Interviewer: This site on a DUF2267 domain-containing protein mixes tryptophans and leucines with charged side chains and exposed backbone. How does a binder cover the greasy parts while satisfying the polar ones?

The target is: MISDRHAPSQQSYGAAYEQMLEKVRYEGAYPTRERAEEAIRLVLAGLGRQVTGDERVDLARCLPVEAARVLTAQIPDTQPLTGWAFVKDLATRTGASLATTRWDTGSVFSAVAAYAGSDLITRILRQLPSGYALLFGRAELTTAA

Our starting minibinder, 79 residues long, is: SKLRKIMKKIINLSEKEVKEVLKRLKKEFEEREKNAKSKEDALRIHRKHLKIVSLFIDLRYGMIPLEEALKELDEVEKE

Modelled complex:
Amino acid sequence: MISDRHAPSQQSYGAAYEQMLEKVRYEGAYPTRERAEEAIRLVLAGLGRQVTGDERVDLARCLPVEAARVLTAQIPDTQPLTGWAFVKDLATRTGASLATTRWDTGSVFSAVAAYAGSDLITRILRQLPSGYALLFGRAELTTAA
Amino acid sequence: SKLRKIMKKIINLSEKEVKEVLKRLKKEFEEREKNAKSKEDALRIHRKHLKIVSLFIDLRYGMIPLEEALKELDEVEKE
């Protein structure tokens, strides 16, 4: 059969990225796989505009290749964003509500943290302005310095 | 609204009181999810709960100001 325009794009993805999609869809409670992927691409592009240096390289190595490509295709911004400004920036780019964008960010960052591991996330948090700890799920309800 | 009143209070609550508020909210939303008319509605209600929890936490720990949290709460409640 001569194939035409109905290519199933998901079939070109590697198993690791398929697993990341499933994790984000389930944990983020997304109604479709496509909406989970939109969140992944939006948030990783944003993160790619913020994370630099060795942490950027190390993060790209930890992620499935399809996700790493989104991250590394970005040119880091010259103005670093706080965690809330990061969420506002993404919401502005899509027209989505801040609450929806905040949830998308947290859901994708949870998956990123699972791939990166605690030590790399700590290094990333040290590089970034304030507010990203909460986005990565590191709310310290009982921790003292 | 009831959630707006709670939200105004949460910035001054102890960590124990915050946990209690979140437990009560979770129980309320779990009941709504169980009574949902479809799996699609249950998922919508579940996402609403998760967004509201995020707003409470973000406000409590200073990521967002009260006025923005209240505005977003109003929008989430409409979903």
């Amino acid at each position: 059969m001569i194939s035409d325009r109905h290519a199933p794009s998901q079939q070109s993805y590697g198993a690791a990225y398929e697993q990341m999609l499933e994790k984000v869809r389930y944990e983020g409670a997304y109604p479709t796989r496509e909406r989970a992927e939109e969140a992944i691409r939006l948030v990783l592009a944003g993160l790619g505009r913020q994370v630099t240096g060795d942490e950027r390289v190390d993060l790209a190595r930890c992620l499935p290749v399809e996700a790493a490509r989104v991250l590394t295709a970005q040119i880091p911004d010259t103005q670093p964003l706080t965690g809330w400004a990061f969420v506002k920036d993404l919401a502005t780019r899509t027209g989505a509500s801040l609450a929806t964008t905040r949830w998308d960010t947290g859901s994708v960052f949870s998956a990123v943290a699972a791939y990166a591991g605690s030590d790399l996330i700590t290094r990333i948090l040290r590089q970034l302005p304030s507010g990203y700890a909460l986005l990565f799920g590191r709310a310290e309800l009982t921790t003292a310095a | 609204s009831k959630l707006r009143k709670i939200m105004k209070k949460i910035i001054n609550l102890s960590e124990k009181e915050v946990k209690e508020v979140l437990k009560r909210l979770k129980k309320e939303f779990e009941e709504r999810e169980k009574n949902a008319k479809s799996k699609e509605d249950a998922l919508r209600i579940h996402r609403k709960h998760l967004k509201i929890v995020s707003l409470f936490i973000d406000l409590r720990y200073g990521m967002i100001p009260l006025e923005e949290a209240l505005k977003e709460l109003d929008e989430v409640e409409k979903e």

Designer: It meets the site mainly through its third and fourth helices and the loop between them. Every structure and outcome here is a computed prediction, not a measurement.

Interviewer: How should the E15K, D58Q and E79K variant be ranked against the start?

Designer: Below it in predicted binding. The binder's Asp58 forms a salt bridge with the target's Arg102, while its Glu15 and Glu79 only graze the surface. Neutral glutamine cannot keep that charge pair, a plausible cost, but the changes come together and the variant has no reliable placement.

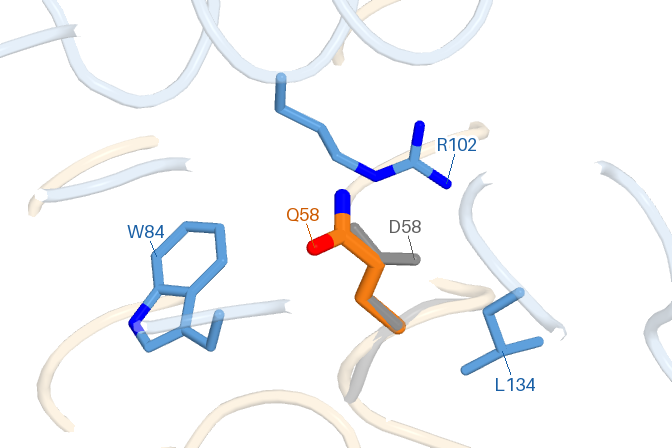
D58Q overlaid on the earlier pose, with the old side chain gray, the new one orange, and target residues Trp84, Arg102 and Leu134 blue. The close-ups each come from a single predicted structure, whose polar contacts are dashed; the description keeps to bonds found in a majority of the models.

Interviewer: Consider R47I. Does it raise, lower or preserve binding?

Designer: It is predicted to lower it. Arg47, on the binder's third helix, hydrogen-bonds to the target backbone at Gly28 and Ala29 and rests against Ala29 and Tyr30. Isoleucine's side chain is shorter and cannot donate hydrogen bonds, which may matter, though its own position is uncertain.

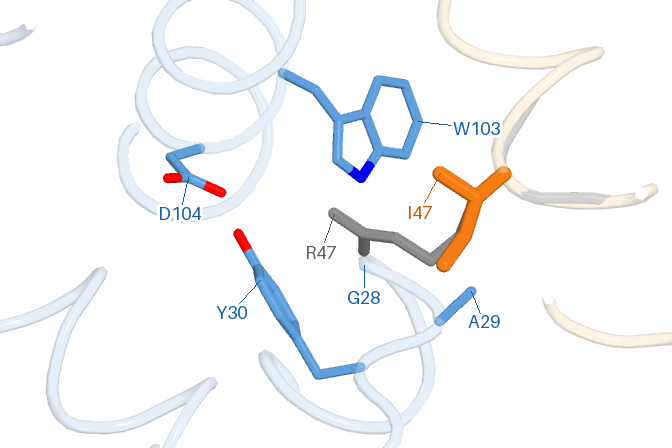
R47I overlaid on the earlier pose, near target residues Gly28, Ala29 and Tyr30.

Interviewer: What's the verdict on K2R, H46K and S54N together?

Designer: Favorable: much stronger predicted binding, so this becomes the current lead. On the third helix, Lys46 settles against the target's Ala29 and Asn54 against its Arg102, where the old side chains hardly reach. Binder position 2 makes no lasting contact either way. The second helix also engages, bringing Val18 to the target's Leu141 and Lys19 to its Ala144. No single change can take the credit.

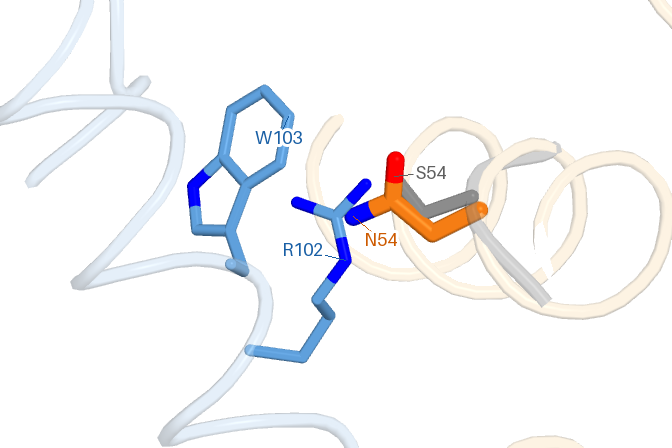
S54N beside target residues Arg102 and Trp103.

Interviewer: Which way does binding move with R47W?

Designer: Sharply downward, in the prediction. In the current lead, Arg47 simply rests on the target's Ala29. Tryptophan keeps that contact and adds the target's Trp103, but the binder's Val18 and Lys19 lose hold of target Leu141. The bulky ring may disturb how the second helix sits.

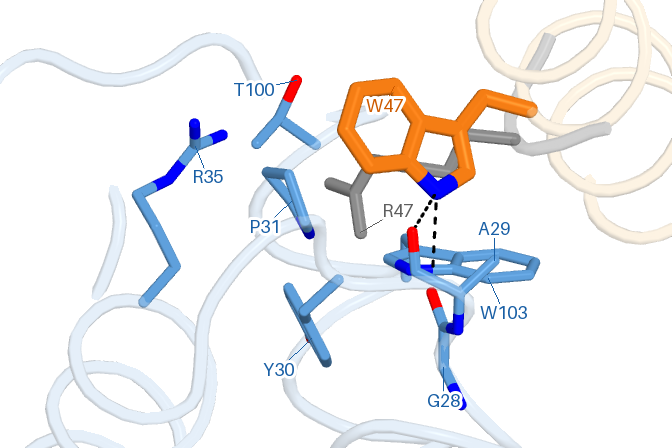
R47W among target residues including Ala29 and Trp103.

Interviewer: Where does a variant with L50T, I57M and E72I rank?

Designer: Far below the current lead, as computed. Thr50 keeps leucine's contact with the target's Trp103, but Met57 gives up target Leu141 and only brushes Leu134. On the fourth helix, Ile72 adds nonpolar contacts while losing glutamate's hydrogen bond to the target's Ala99 backbone. The whole binder shifts, so blame is hard to divide.

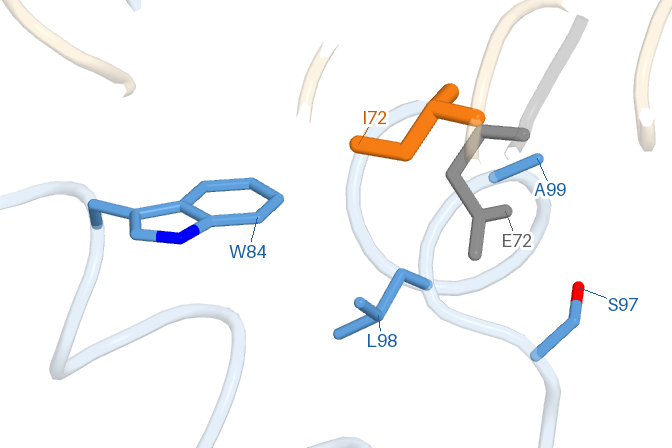
E72I with target residues Trp84, Leu98 and Ala99.

Interviewer: Take R47L, D58A and I64L. Do they raise, lower or preserve binding?

Designer: They lower predicted binding greatly. In the current lead, Arg47 meets the target's Ala29, Asp58 pairs with its Arg102, and the loop residue Ile64 lies against its Trp84. Alanine cannot form that salt bridge, but no dependable bound arrangement emerges, and any of these changes could contribute.

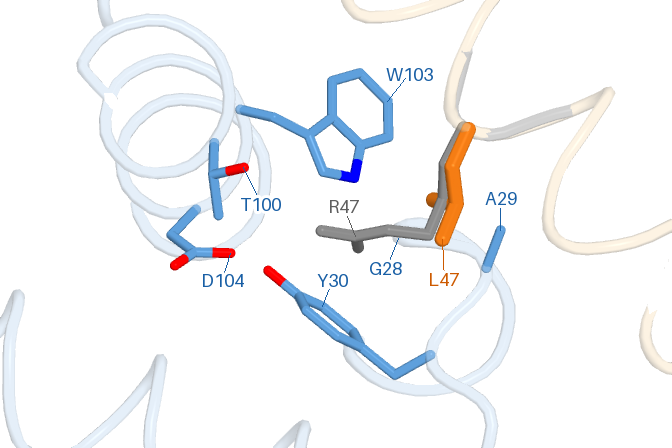
R47L overlaid on the earlier pose, near target residues Ala29, Tyr30 and Trp103.

Interviewer: And the verdict on R2K, M7F and L43I?

Designer: Unfavorable: much weaker predicted binding, with no trustworthy placement. Of the residues replaced, only Leu43 steadily touches the target, at Ala29. Isoleucine branches closer to the backbone and might fit less well, or phenylalanine might disturb the binder's first helix. The contacts don't settle it.

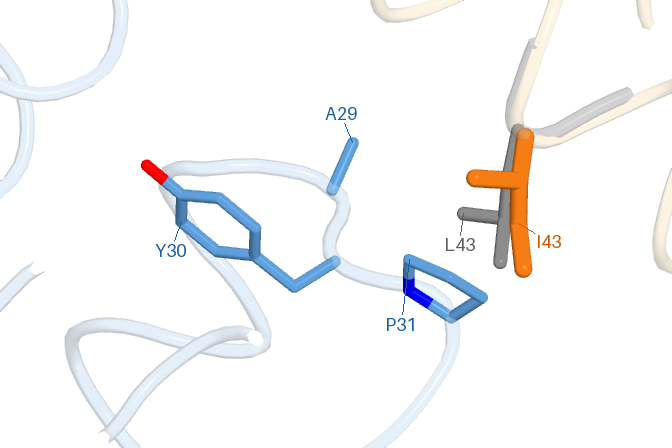
L43I beside target residues Ala29, Tyr30 and Pro31.

Interviewer: For E15N, what is the direction of any change?

Designer: Upward: predicted binding improves, and this is now the current lead. Glu15, on the binder's second helix, sits near the target's Glu140, putting negative charges together. Asn15 instead hydrogen-bonds to Glu140 and nestles against it and neighboring Leu141. The neutral amide probably turns a repulsion into an attraction.

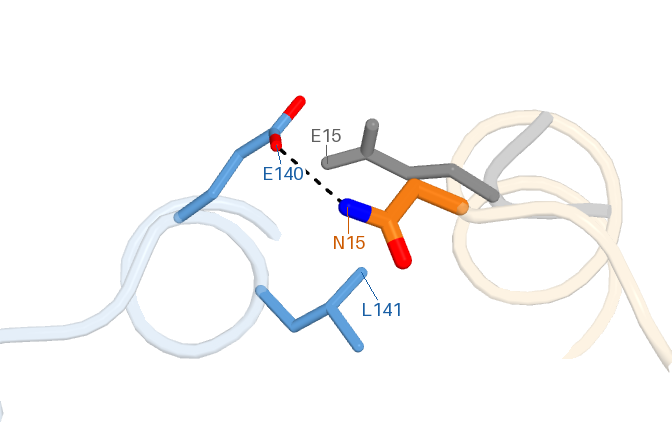
E15N with target residues Glu140 and Leu141.

Interviewer: How do L22F, L43R and K51G together rank against that?

Designer: Far below it, by prediction. Phe22 reaches the target's Ala145, and Arg43 still meets its Ala29. Glycine, however, removes the Lys51 side chain, which lies across target Ala99, Thr100 and Trp103 and hydrogen-bonds to Thr100. That loss is a likely contributor, although it isn't isolated.

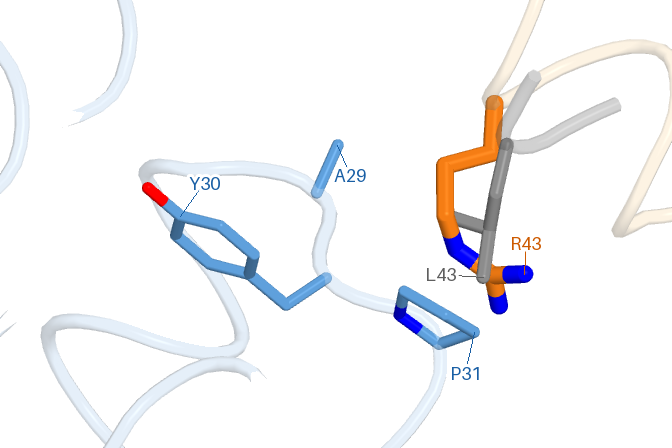
L43R near target residues Ala29, Tyr30 and Pro31.

Interviewer: Consider L50Y, M63R and E72Y. What do they do to binding?

Designer: They are expected to lower it greatly, and the variant cannot be placed with confidence. The binder's Met63 normally sits among the target's Trp84, Leu134 and Leu135, a nonpolar patch that probably suits a charge poorly. The tyrosines also replace residues touching target Trp103 and Leu98, so several causes are possible.

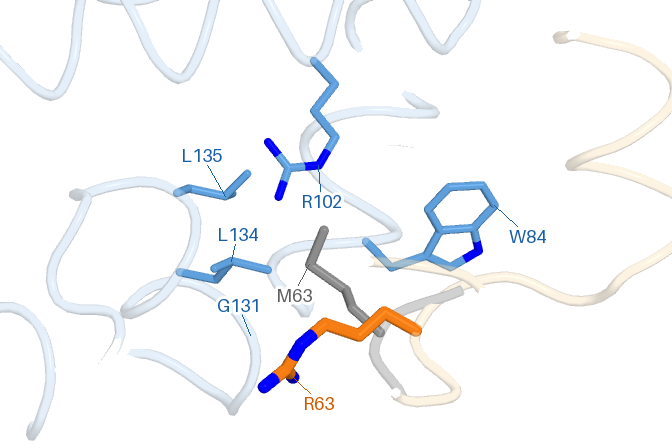
M63R among target residues including Trp84, Leu134 and Leu135.

Interviewer: What's the binding verdict on R60K?

Designer: Indifferent: no real predicted change, so the current lead keeps Arg60. Either side chain leans from the third helix onto the target's Leu141. Both offer a long hydrocarbon stem with a positive tip, which may make them interchangeable here.

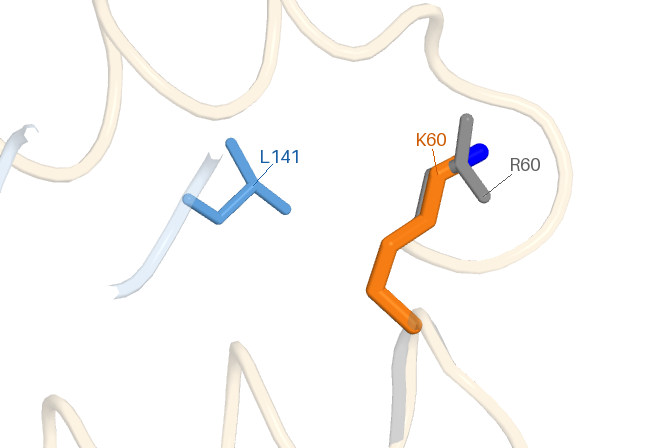
R60K beside target residue Leu141.

Interviewer: In which direction does K19Y take binding?

Designer: Steeply downward, as modelled. The binder's Lys19 forms a salt bridge with target Glu140 and lies along Leu141 and Ala144. Tyrosine merely skims Leu141, and the binder's Asn15 also loses its hydrogen bond to Glu140. The charge pair seems to help secure this part of the interface.

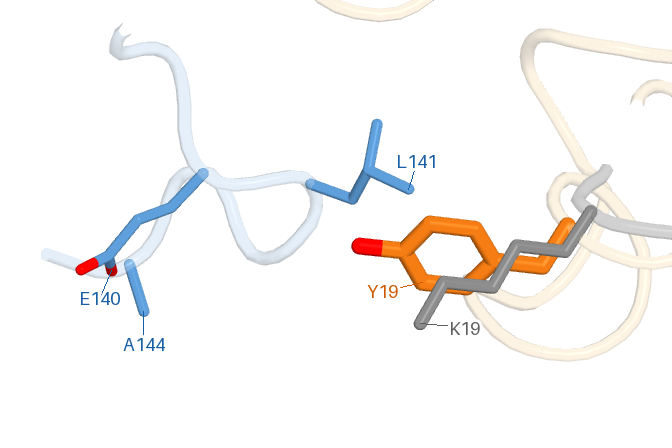
K19Y with target residues Glu140, Leu141 and Ala144.

Interviewer: How should N54S, restoring the starting serine, be ranked?

Designer: About level in predicted binding, and Asn54 stays. Serine has little contact with the target's Arg102, but the binder's Leu43 and Arg47 gain contacts around target Gly28 to Pro31, perhaps compensating. Asparagine thus appears dispensable here, even though it arrives as part of a large improvement.

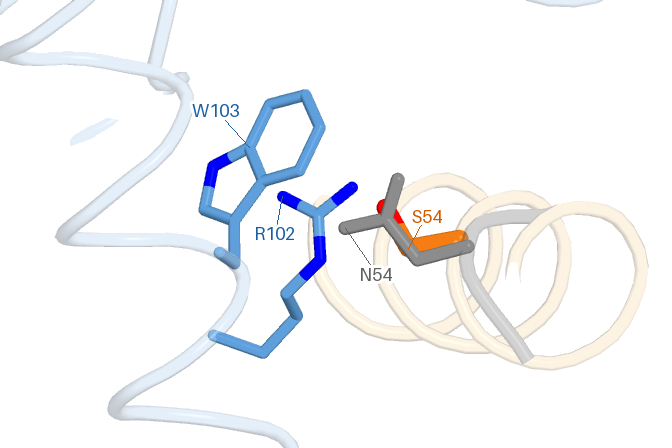
N54S beside target residues Arg102 and Trp103.

Interviewer: Does E72Y alone raise, lower or preserve binding?

Designer: It lowers predicted binding greatly. Tyrosine touches the target's Trp84, Leu98, Ala99 and Arg102, yet lacks glutamate's hydrogen bond to the Ala99 backbone, and some contacts elsewhere fall away. Isoleucine loses that same bond, suggesting that broader packing is a poor substitute for a well-placed carboxylate.

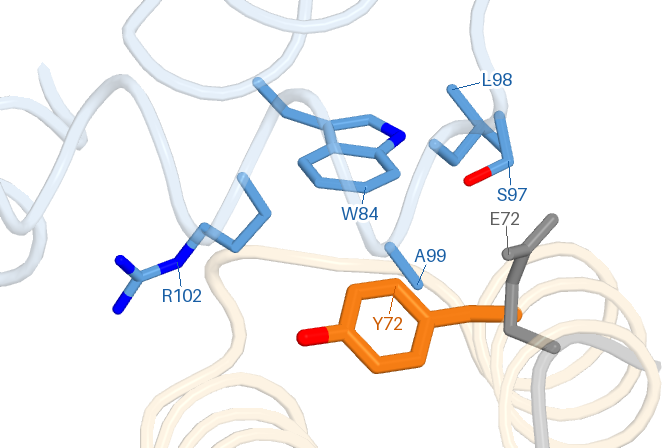
E72Y with target residues Trp84, Leu98, Ala99 and Arg102.

Interviewer: What's the verdict on L50G?

Designer: Favorable: stronger predicted binding, making this the current lead. Leu50 rests on the target's Trp103, which glycine scarcely reaches. However, the binder's Arg47 now lies against that ring, despite nearing the target's positive Arg35, and binder Leu43 gains target Pro31. Glycine usually destabilizes a helix, but here the space may let its neighbors fit better.

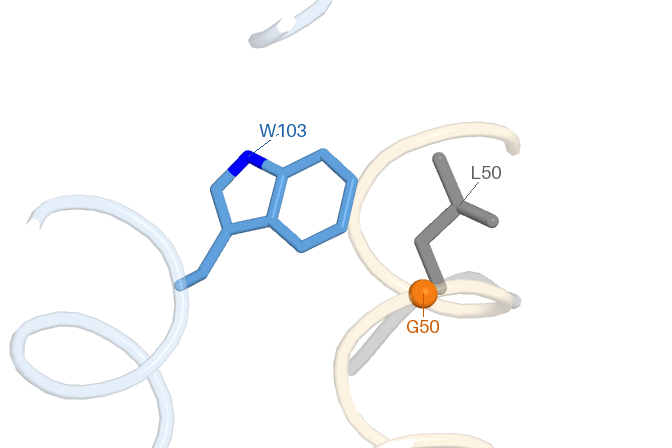
L50G beside target residue Trp103.

Interviewer: For R47F, which way does binding go?

Designer: Downward: predicted binding deteriorates. Arg47 here hydrogen-bonds to the target's Ala29 backbone and touches both Ala29 and Trp103. Phenylalanine keeps only Trp103, and the binder's Lys51 loses its contact with that ring. Relieving the like-charge encounter with target Arg35 apparently doesn't repay those losses.

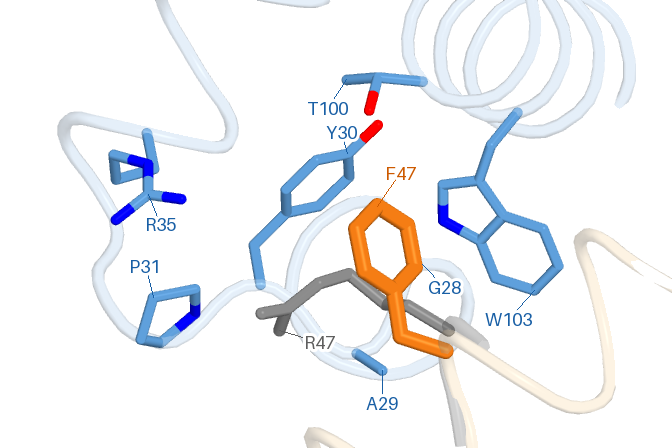
R47F among target residues including Ala29, Arg35 and Trp103.

Interviewer: Which design ranks best overall?

Designer: The one carrying K2R, E15N, H46K, L50G and S54N. It ranks far above the start in predicted binding, with a confidently modelled interface.

Its sequence is: SRLRKIMKKIINLSNKEVKEVLKRLKKEFEEREKNAKSKEDALRIKRKHGKIVNLFIDLRYGMIPLEEALKELDEVEKE

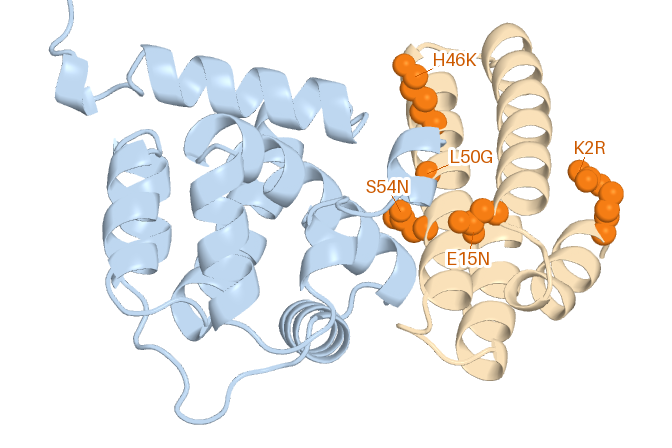
The whole final complex, with the target pale blue, the binder pale orange, and side chains that differ from the start as orange spheres.

Interviewer: So what does this target want from a binder?

Designer: The predictions favor nonpolar cover combined with specific polar partners. In the best design, the binder's Met63 and Ile64 cover target Trp84, its Val18, Ile57 and Tyr61 gather around target Leu141, and its Leu43 meets target Ala29 and Pro31. Binder Asp58 pairs with target Arg102, and binder Lys51 hydrogen-bonds to target Thr100. None of those binder positions is changed alone, so their individual worth is uncertain.

The clearer preferences come from single changes. Facing the target's Glu140, the predictions favor a neutral amide at binder position 15 and a positive lysine at 19. They favor arginine at 47 and glutamate at 72, both able to hydrogen-bond to target backbone, and glycine over leucine at 50. Positions 54 and 60 tolerate conservative swaps. They argue against an acid at 15, and against trading the charged side chains at 19, 47 or 72 for aromatic or greasy ones, even when the replacement touches more of the target.